The target is a bacterial MarR family transcriptional regulator.

Target sequence: MSSLPYIPLDEDFNLNVALLIILIHTLSKNRNDVLLLDRNKIQIFLYLIKNPSKLEAVMILAGKQNTSIDMTETYTIKSLSLNVDILFSTPKIKTLLKKLSILGWLRVTKSDGASYFSLTTQGESAYEQFGGEYFNSVKTYTKSMDKIKSLTSSKLNSILNEVFKVSK

Starting binder: SEEEFKTNFPGADEVLRLFVETNELAEELARRLREARARFSRREIRRYFRREFRKLRRKMDRLNREMDRIIEEHRDELDEIFN

Predicted structure:
């Protein structure tokens, strides 16, 4: 079926909407219901969902083990970034969040000068509707990011800079 | 101080309806394609389902246009929320 005429869905919109719903459902709160997701963290986590080798490196540097970044991953990252990054643009995150808001799925809470994101009741219902082999894999994969969801935007950016430094 | 922004925009019900209709069409088309794959070649499927693929594309295009229209109508408010 995947080798037949492509089903004409807007891949930038429908895929990214599903990924954002899964991301926000999974990572928006800690166990004390403290809101964790600002826009910068959403952008970082969306990138990591799309780049599994990068998430592995981030998890290592975030303190899972004192392990050097694998040289094979460094070489692969350099190769892939030239071919893959064309498909996804970081300037789209505001537009995607606006679309989630128009659909009635996004809750925005401003607290102490920062905006945090979570799902509305309707957004949680939409989360339950995303399924099948691919999205269930994404849900499982995103759950592994529980271990880094409480890191600050600043810490996450610092870790990412270390990951990219190896691939210069 | 904590502040929650609105989650309901004029025209949102029509956009949600279009989204649901488009997903229902895509799911029904996927089901029909799965059944047709057992009976027809890939070339025959492309010919037989050409109108169905175009119909789905038109609904997707309409959905995107309606979202863009509502975003533009509420640009200042949405920019405040997300800037």
């Amino acid at each position: 079926m995947s080798s037949l005429p492509y089903i004409p869905l807007d891949e930038d919109f429908n895929l990214n909407v599903a990924l954002l719903i899964i991301l926000i459902h999974t990572l928006s709160k800690n166990r004390n219901d403290v809101l964790l997701l600002d826009r910068n963290k959403i952008q970082i986590f969306l990138y990591l969902i799309k780049n599994p080798s990068k998430l592995e490196a981030v998890m290592i540097l975030a303190g899972k083990q004192n392990t050097s970044i694998d040289m094979t991953e460094t070489y692969t990252i350099k190769s892939l970034s030239l071919n893959v990054d064309i498909l996804f643009s970081t300037p789209k995150i505001k537009t995607l969040l606006k679309k989630l808001s128009i659909l009635g799925w996004l809750r925005v809470t401003k607290s102490d000068g920062a905006s945090y994101f979570s799902l509305t009741t309707q957004g949680e219902s939409a989360y339950e509707q995303f399924g099948g082999e691919y999205f269930n894999s994404v849900k499982t994969y995103t759950k592994s990011m529980d271990k880094i969801k409480s890191l600050t935007s600043s810490k996450l950016n610092s870790i990412l800079n270390e990951v990219f430094k190896v691939s210069k | 101080s904590e502040e929650e922004f609105k989650t309901n925009f004029p025209g949102a019900d029509e956009v949600l309806r279009l989204f649901v209709e488009t997903n229902e069409l895509a799911e029904e088309l996927a089901r029909r394609l799965r059944e047709a794959r057992a009976r027809f070649s890939r070339r025959e499927i492309r010919r037989y389902f050409r109108r169905e693929f175009r119909k789905l594309r038109r609904k997707m295009d309409r959905l995107n246009r309606e979202m863009d229209r509502i975003i533009e109508e509420h640009r200042d408010e949405l920019d405040e929320i997300f800037n």

Nothing here rests on a binding experiment: the structures and outcomes alike are computed predictions.

The first design makes the edits L16F and L78K in the starting binder, our initial template, and predicted binding is much weaker. In the template, L16 on helix 1 lies against target W105, and L78 on helix 2 against target K98. A lysine at 78 could set two positive charges side by side, but the variant cannot be placed reliably on the target, so that explanation is tentative. Neither edit is kept.

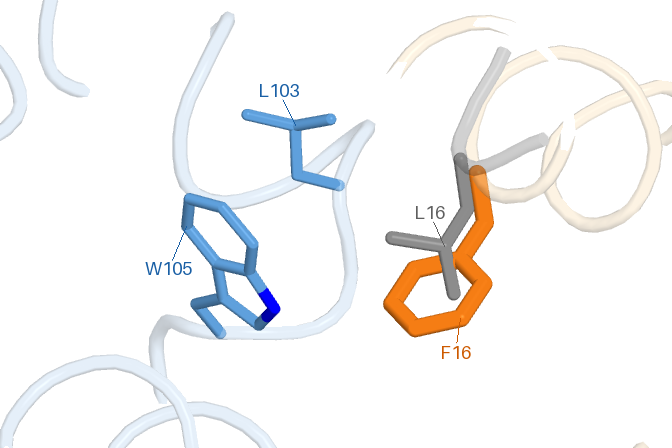
L16F near target L103 and W105, with the variant laid onto the template's pose, the old side chain in gray, the new one in orange and target residues in blue. The close-ups each come from a single predicted structure, whose polar contacts are dashed; the text goes by what most predictions agree on, which may be fewer bonds.

Combining F5W with I71Y is predicted to destabilize the complex severely. Binder F5, in the N-terminal loop, pairs its backbone with target V108 and rests against V108 and K110, while I71 on helix 2 meets target K98 and K99. The larger rings may not fit, though the variant has no trustworthy pose in which to check. The template stands.

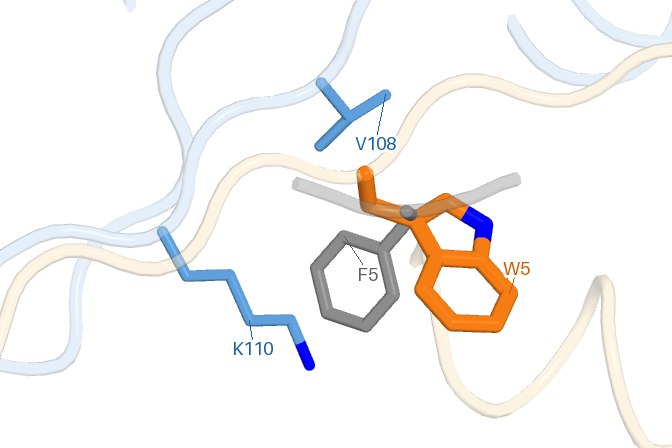
F5W beside target V108 and K110.

With E2K and N83D, predicted binding is essentially unchanged. Binder residue 2 touches target T109 whichever charge it carries. At the binder's C terminus, D83 turns a hydrogen bond with target K94 into a salt bridge, while binder M60 loses target L9. An ion pair at a chain end may gain little over interacting with water, and the edits are not adopted.

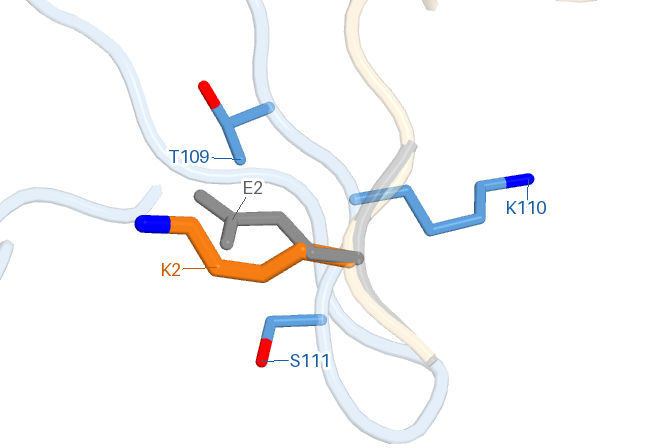
E2K alongside target T109, K110 and S111.

The design carrying F9M and R57G is predicted to bind far more weakly and is dropped. The binder's F9 ring covers target S101 and I102, whereas methionine finds no lasting partner. Its loop neighbours loosen too, F5 losing its packing against target V108 and T7 leaving target T120. Binder R57 only grazes target P8, but a glycine there could also weaken helix 2.

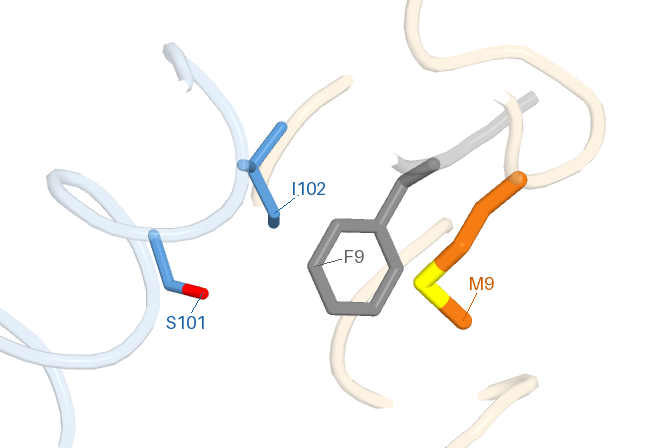
F9M near target S101 and I102.

Pairing S1Q with L16F is expected to hurt, so the template stays. Binder residue 1 skims target K110, S111 and D112 before and after, and F16 sits on target W105 as the leucine does. These contacts do not explain the loss. Both designs containing L16F fall behind, but neither tests it alone.

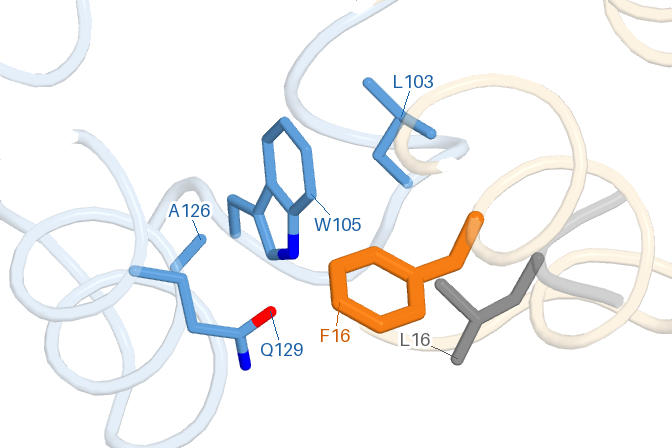
L16F among target L103, W105, A126 and Q129.

F5W together with N64V gives weaker predicted binding, and both are discarded. The tryptophan keeps the backbone hydrogen bond and packing with target V108 but gives up K110, so the bigger ring brings no new partner. On helix 2, valine loses the light contact that binder N64 has with target F13 and K99. Either change could account for the cost.

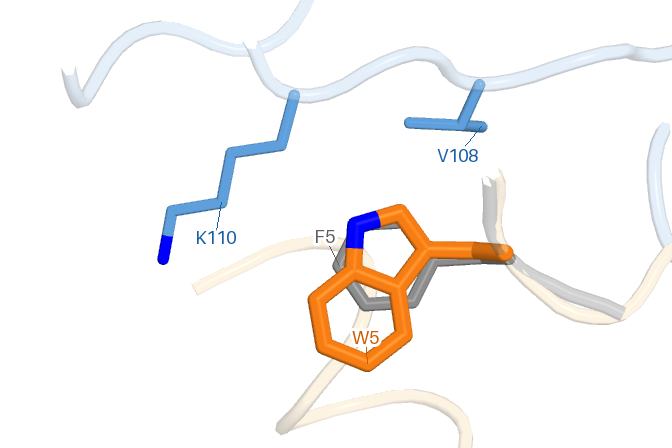
F5W with target V108 and K110.

Next come S1D and A26G, and this design is predicted to bind much more tightly. The pose shifts, and the binder's N-terminal loop slides two residues along the target strand. D1 replaces E3 as the backbone partner of target K110, and E3 replaces F5 opposite target V108. Binder E2 leaves target T109 to lie along R107 and form a salt bridge with it. On helix 1, G26 brushes target Y6 and P8, where alanine has no regular contact.

Aspartate may favor the new register beside this basic strand, and losing a methyl group may let helix 1 settle closer, but the two effects cannot be separated. This design becomes the template.

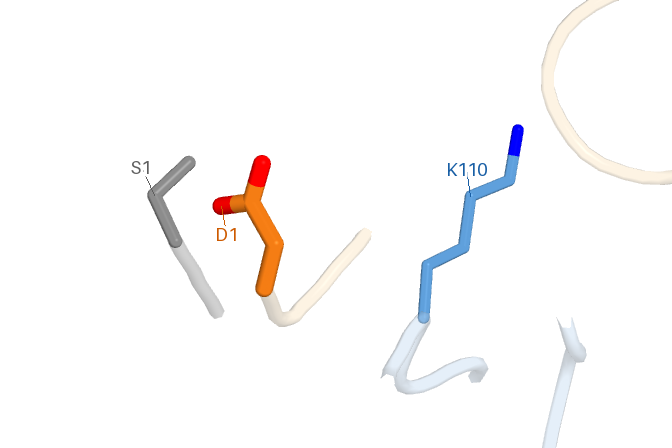
S1D at target K110, with the old binder laid onto the new pose.

On this template, R34S and M67G are predicted to destabilize the complex. M67 reaches from helix 2 into a largely nonpolar patch formed by target F13, K99, I102 and L103, and glycine retains only a faint touch on I102. Binder L78 also moves from target K98 to I102. Since R34 on helix 1 has only a marginal contact with target E133 to lose, the vacated patch seems the likelier cause. Neither edit goes forward.

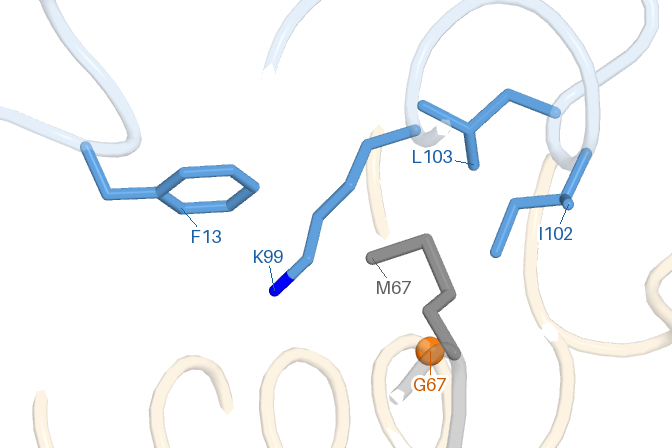
M67G facing target F13, K99, I102 and L103.

Predicted binding is far weaker with E2V and M60Q, which are rejected. Valine cannot make the salt bridge from binder E2 to target R107. The pose shifts and the loop returns to its starting register, with E3 opposite target K110 and F5 opposite target V108. On helix 2, Q60 hydrogen-bonds to target D12, whereas methionine lies against F13 and N14. The new polar contact apparently does not repay these losses.

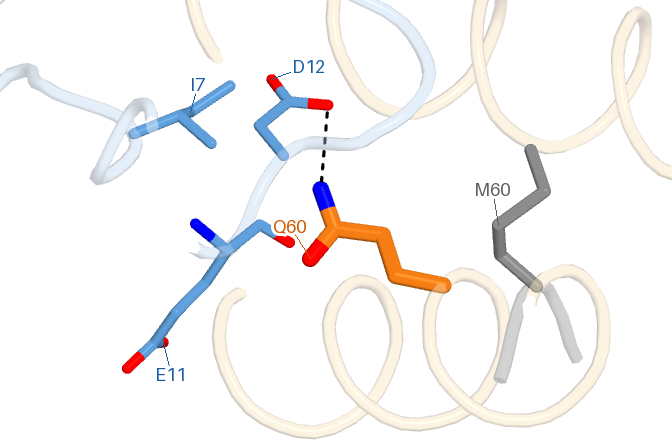
M60Q near target I7, E11 and D12, with the old binder laid onto the new pose.

E27D and S41D leave predicted binding about where it is. E27 on binder helix 1 lies against target G132 and E133 and hydrogen-bonds to the backbone of E133 and Y134. The shorter aspartate keeps G132 and the E133 bond, but misses Y134 and sits near the negative charge of E133. Binder M67 also loses target I102, while residue 41 has no stable target contact in either form. The interface seems to absorb these changes, and the template is retained.

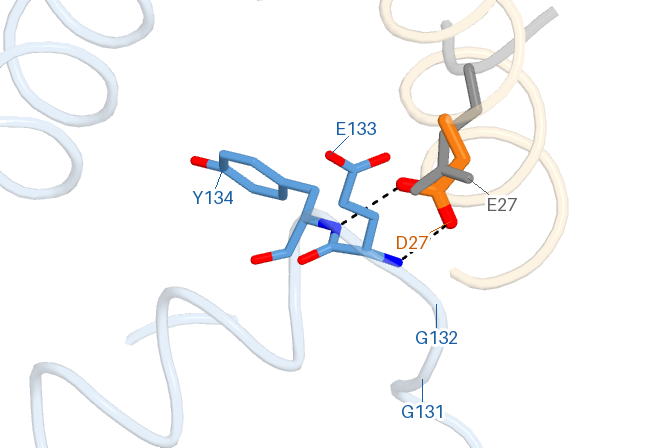
E27D beside target G131, G132, E133 and Y134.

The combination of E2Q and F19A is expected to make little difference. Binder Q2 loses the salt bridge but still lies along target R107, and reaches T109 as well. On helix 1, alanine gives up most of the packing that F19 makes with target N14, V17, W105 and F130. Its neighbours may compensate: V15 now meets target W105, V20 meets target F130, and T22 hydrogen-bonds to target N14. The edits are not kept, but neither the charge at 2 nor the ring at 19 appears essential.

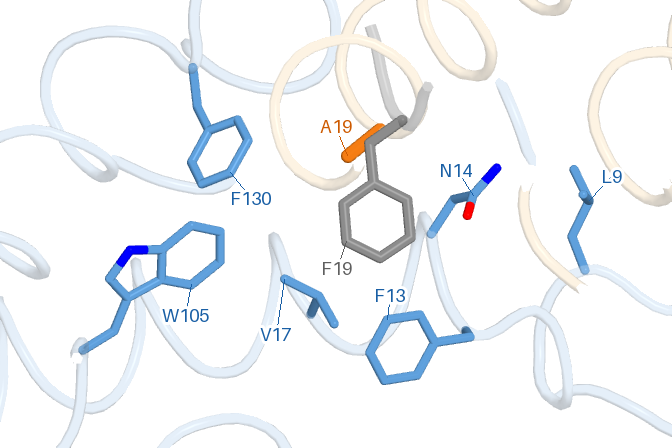
F19A among target L9, F13, N14, V17, W105 and F130.

A design with E27Q and L29P is predicted to bind more weakly. Binder Q27 rests on target F135 and no longer bonds to the backbone of E133 and Y134. P29 loses the leucine's slight contact with target Y6, and binder M67 comes off target I102. Proline lacks the amide hydrogen a helix uses, so distortion of helix 1 may matter as much as the lost contacts. The template is unchanged.

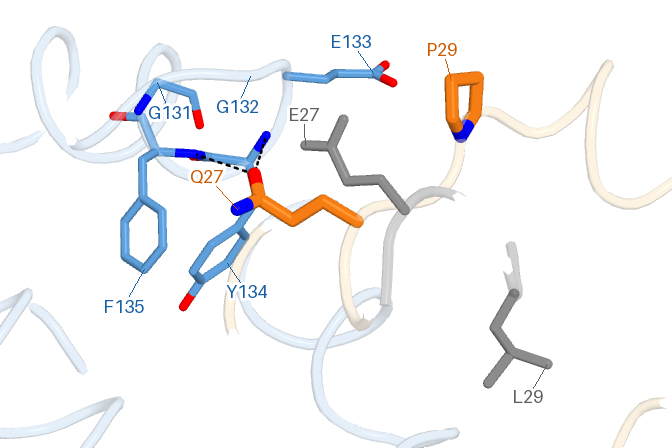
E27Q and L29P with target G131 through F135, the old binder laid onto the new pose.

V20H and M67W are expected to hurt badly and are set aside. Tryptophan at binder position 67 meets the same target residues as methionine, while H20 loses a glancing contact with target Q129. Some contacts appear elsewhere, but along helix 1, binder A12, L16 and E27 lose their packing against target L103, Q129 and E133, respectively. The added bulk at one or both sites may be disturbing how that helix sits.

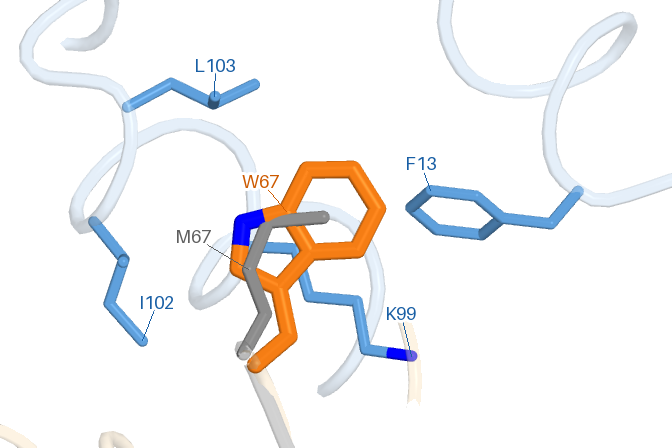
M67W against target F13, K99, I102 and L103.

Introducing E2K and F5Y makes predicted binding much weaker. Binder K2 abandons target R107 for T109 as the pose shifts. Residue 5 leaves target S101 and I102 for its earlier place on V108 and K110, and binder E27 loses part of its hold on target E133 and Y134. E2K is tolerated alongside N83D in the starting register, but here it would face an arginine, so repulsion is plausible. The tyrosine hydroxyl may contribute too, and neither edit is retained.

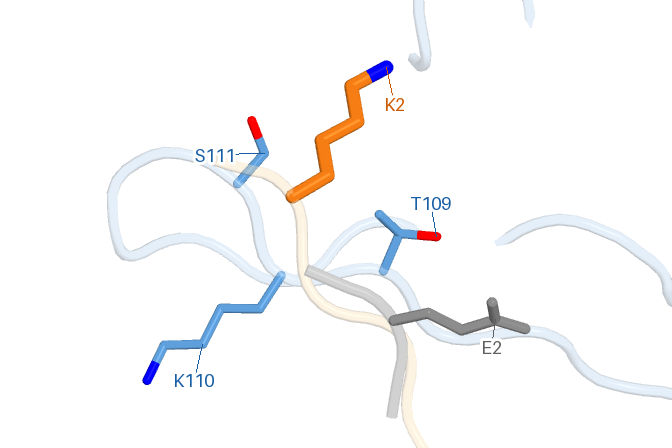
E2K near target T109, K110 and S111, with the old binder laid onto the new pose.

D68P with F82N is predicted to destabilize the complex greatly, leaving the template in place. Binder F82 fills a pocket lined by target K94, L97, K98, S101, L106, V108 and F117. The small, polar asparagine lies against K94 alone, with a backbone hydrogen bond to target R39. Proline removes the salt bridge from binder D68 to target K99 and probably strains helix 2. The pose shifts as well, taking binder D1 and E2 from their target partners K110 and R107.

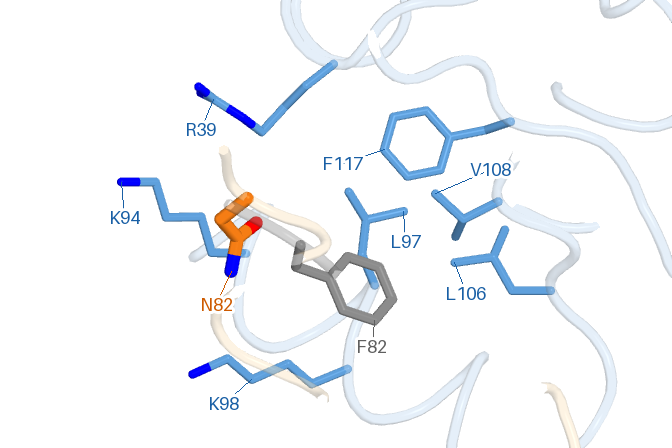
F82N among target R39, K94, L97, K98, L106, V108 and F117.

With D1S and I71A, the binder is predicted to bind far more weakly. Binder I71 spans target K98, K99 and I102, whereas alanine scarcely reaches I102. The loop also slips back to its starting register, and binder E2 loses target R107. That fits a role for D1 in holding the loop, although the same slip occurs in designs that keep D1, and the lost helix packing could be responsible. Both edits are dropped.

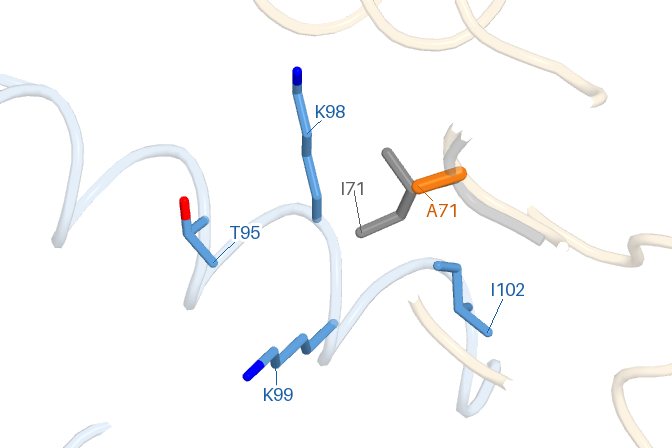
I71A near target T95, K98, K99 and I102.

The edits F5M and N23F are expected to hurt considerably and are not carried forward. In a shifted pose, binder M5 sits on target V108 and K110 instead of S101 and I102, and the links from binder D1 to target K110 and from E2 to target R107 disappear. On helix 1, N23 hydrogen-bonds to the backbone of target G131 and touches F135. Phenylalanine trades both for packing against F130.

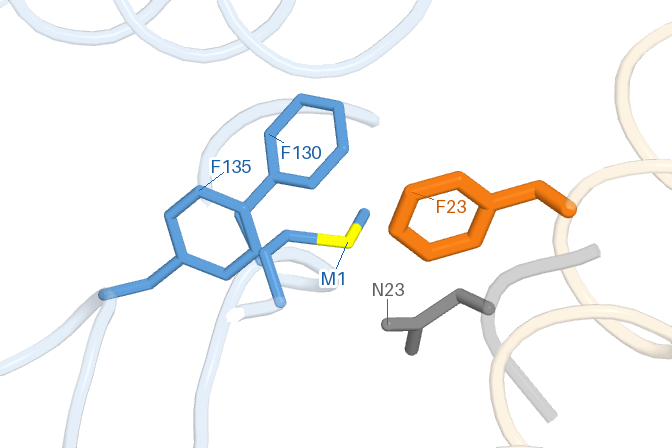
N23F with target M1, F130 and F135, the old binder laid onto the new pose.

When F19L accompanies N23F, predicted binding is stronger. Binder F23 gives up the hydrogen bond to target G131 but nestles among I7, N14, L15, A18, F130 and F135, a mostly hydrophobic pocket well suited to a ring. L19, one helical turn away, keeps target N14, W105 and F130 while releasing V17, and binder E27 loses its packing on target E133.

The smaller leucine may make room for F23, or the preceding design may simply suffer from F5M, since N23F is never tested alone. Both edits enter the template.

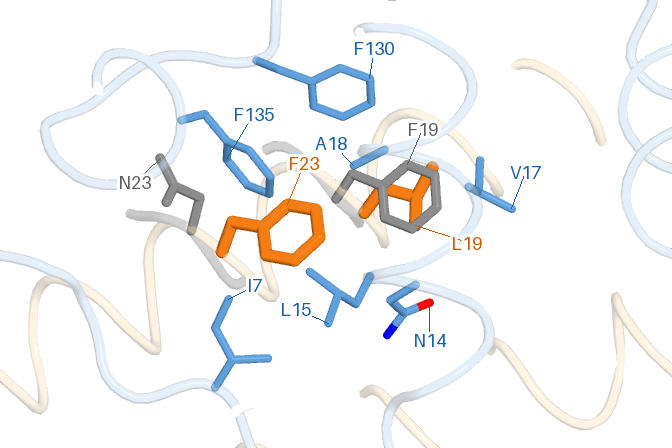
N23F and F19L among target I7, N14, L15, V17, A18, F130 and F135.

The best design overall carries S1D, F19L, N23F and A26G, and is predicted to bind much more tightly than the starting binder.

Final binder: DEEEFKTNFPGADEVLRLLVETFELGEELARRLREARARFSRREIRRYFRREFRKLRRKMDRLNREMDRIIEEHRDELDEIFN

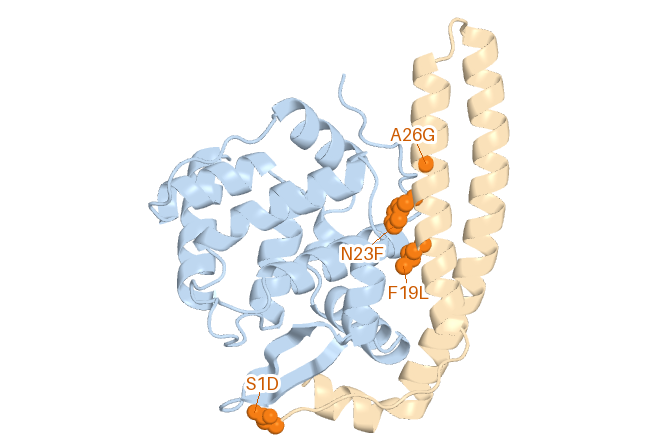
The whole final complex, with the target in pale blue, the binder in pale orange and side chains that differ from the start as orange spheres.

For this target, the predictions favor two helices with well-fitted hydrophobic side chains and a loop paired with the target's R107 to K110 strand. The preferred loop has an acidic tip, with binder D1 and E3 bonded through their backbones to target K110 and V108, and binder E2 and E4 forming salt bridges to R107. Glutamine appears acceptable at binder position 2, whereas designs with valine or lysine there lose this arrangement. Phenylalanines at binder positions 5 and 9 cover target I102, and every design replacing either fares worse.

On helix 1, the favored pair is a leucine at 19, against target W105 and F130, and a phenylalanine at 23, in the pocket around target L15, A18 and F135. Binder position 16 does best as leucine, and an acidic side chain at 27 suits the target backbone at E133. Helix 2 is best served by a flexible, medium-sized methionine at 67, an isoleucine at 71 and an aromatic anchor at 82, with D68 and D79 pairing with target K99 and K98.

Because the edits come in pairs, these preferences are inferences. With that caution, the predictions argue against prolines within the helices, glycine or tryptophan at 67, small replacements at 71 or 82, and changes that send the loop back to its starting register.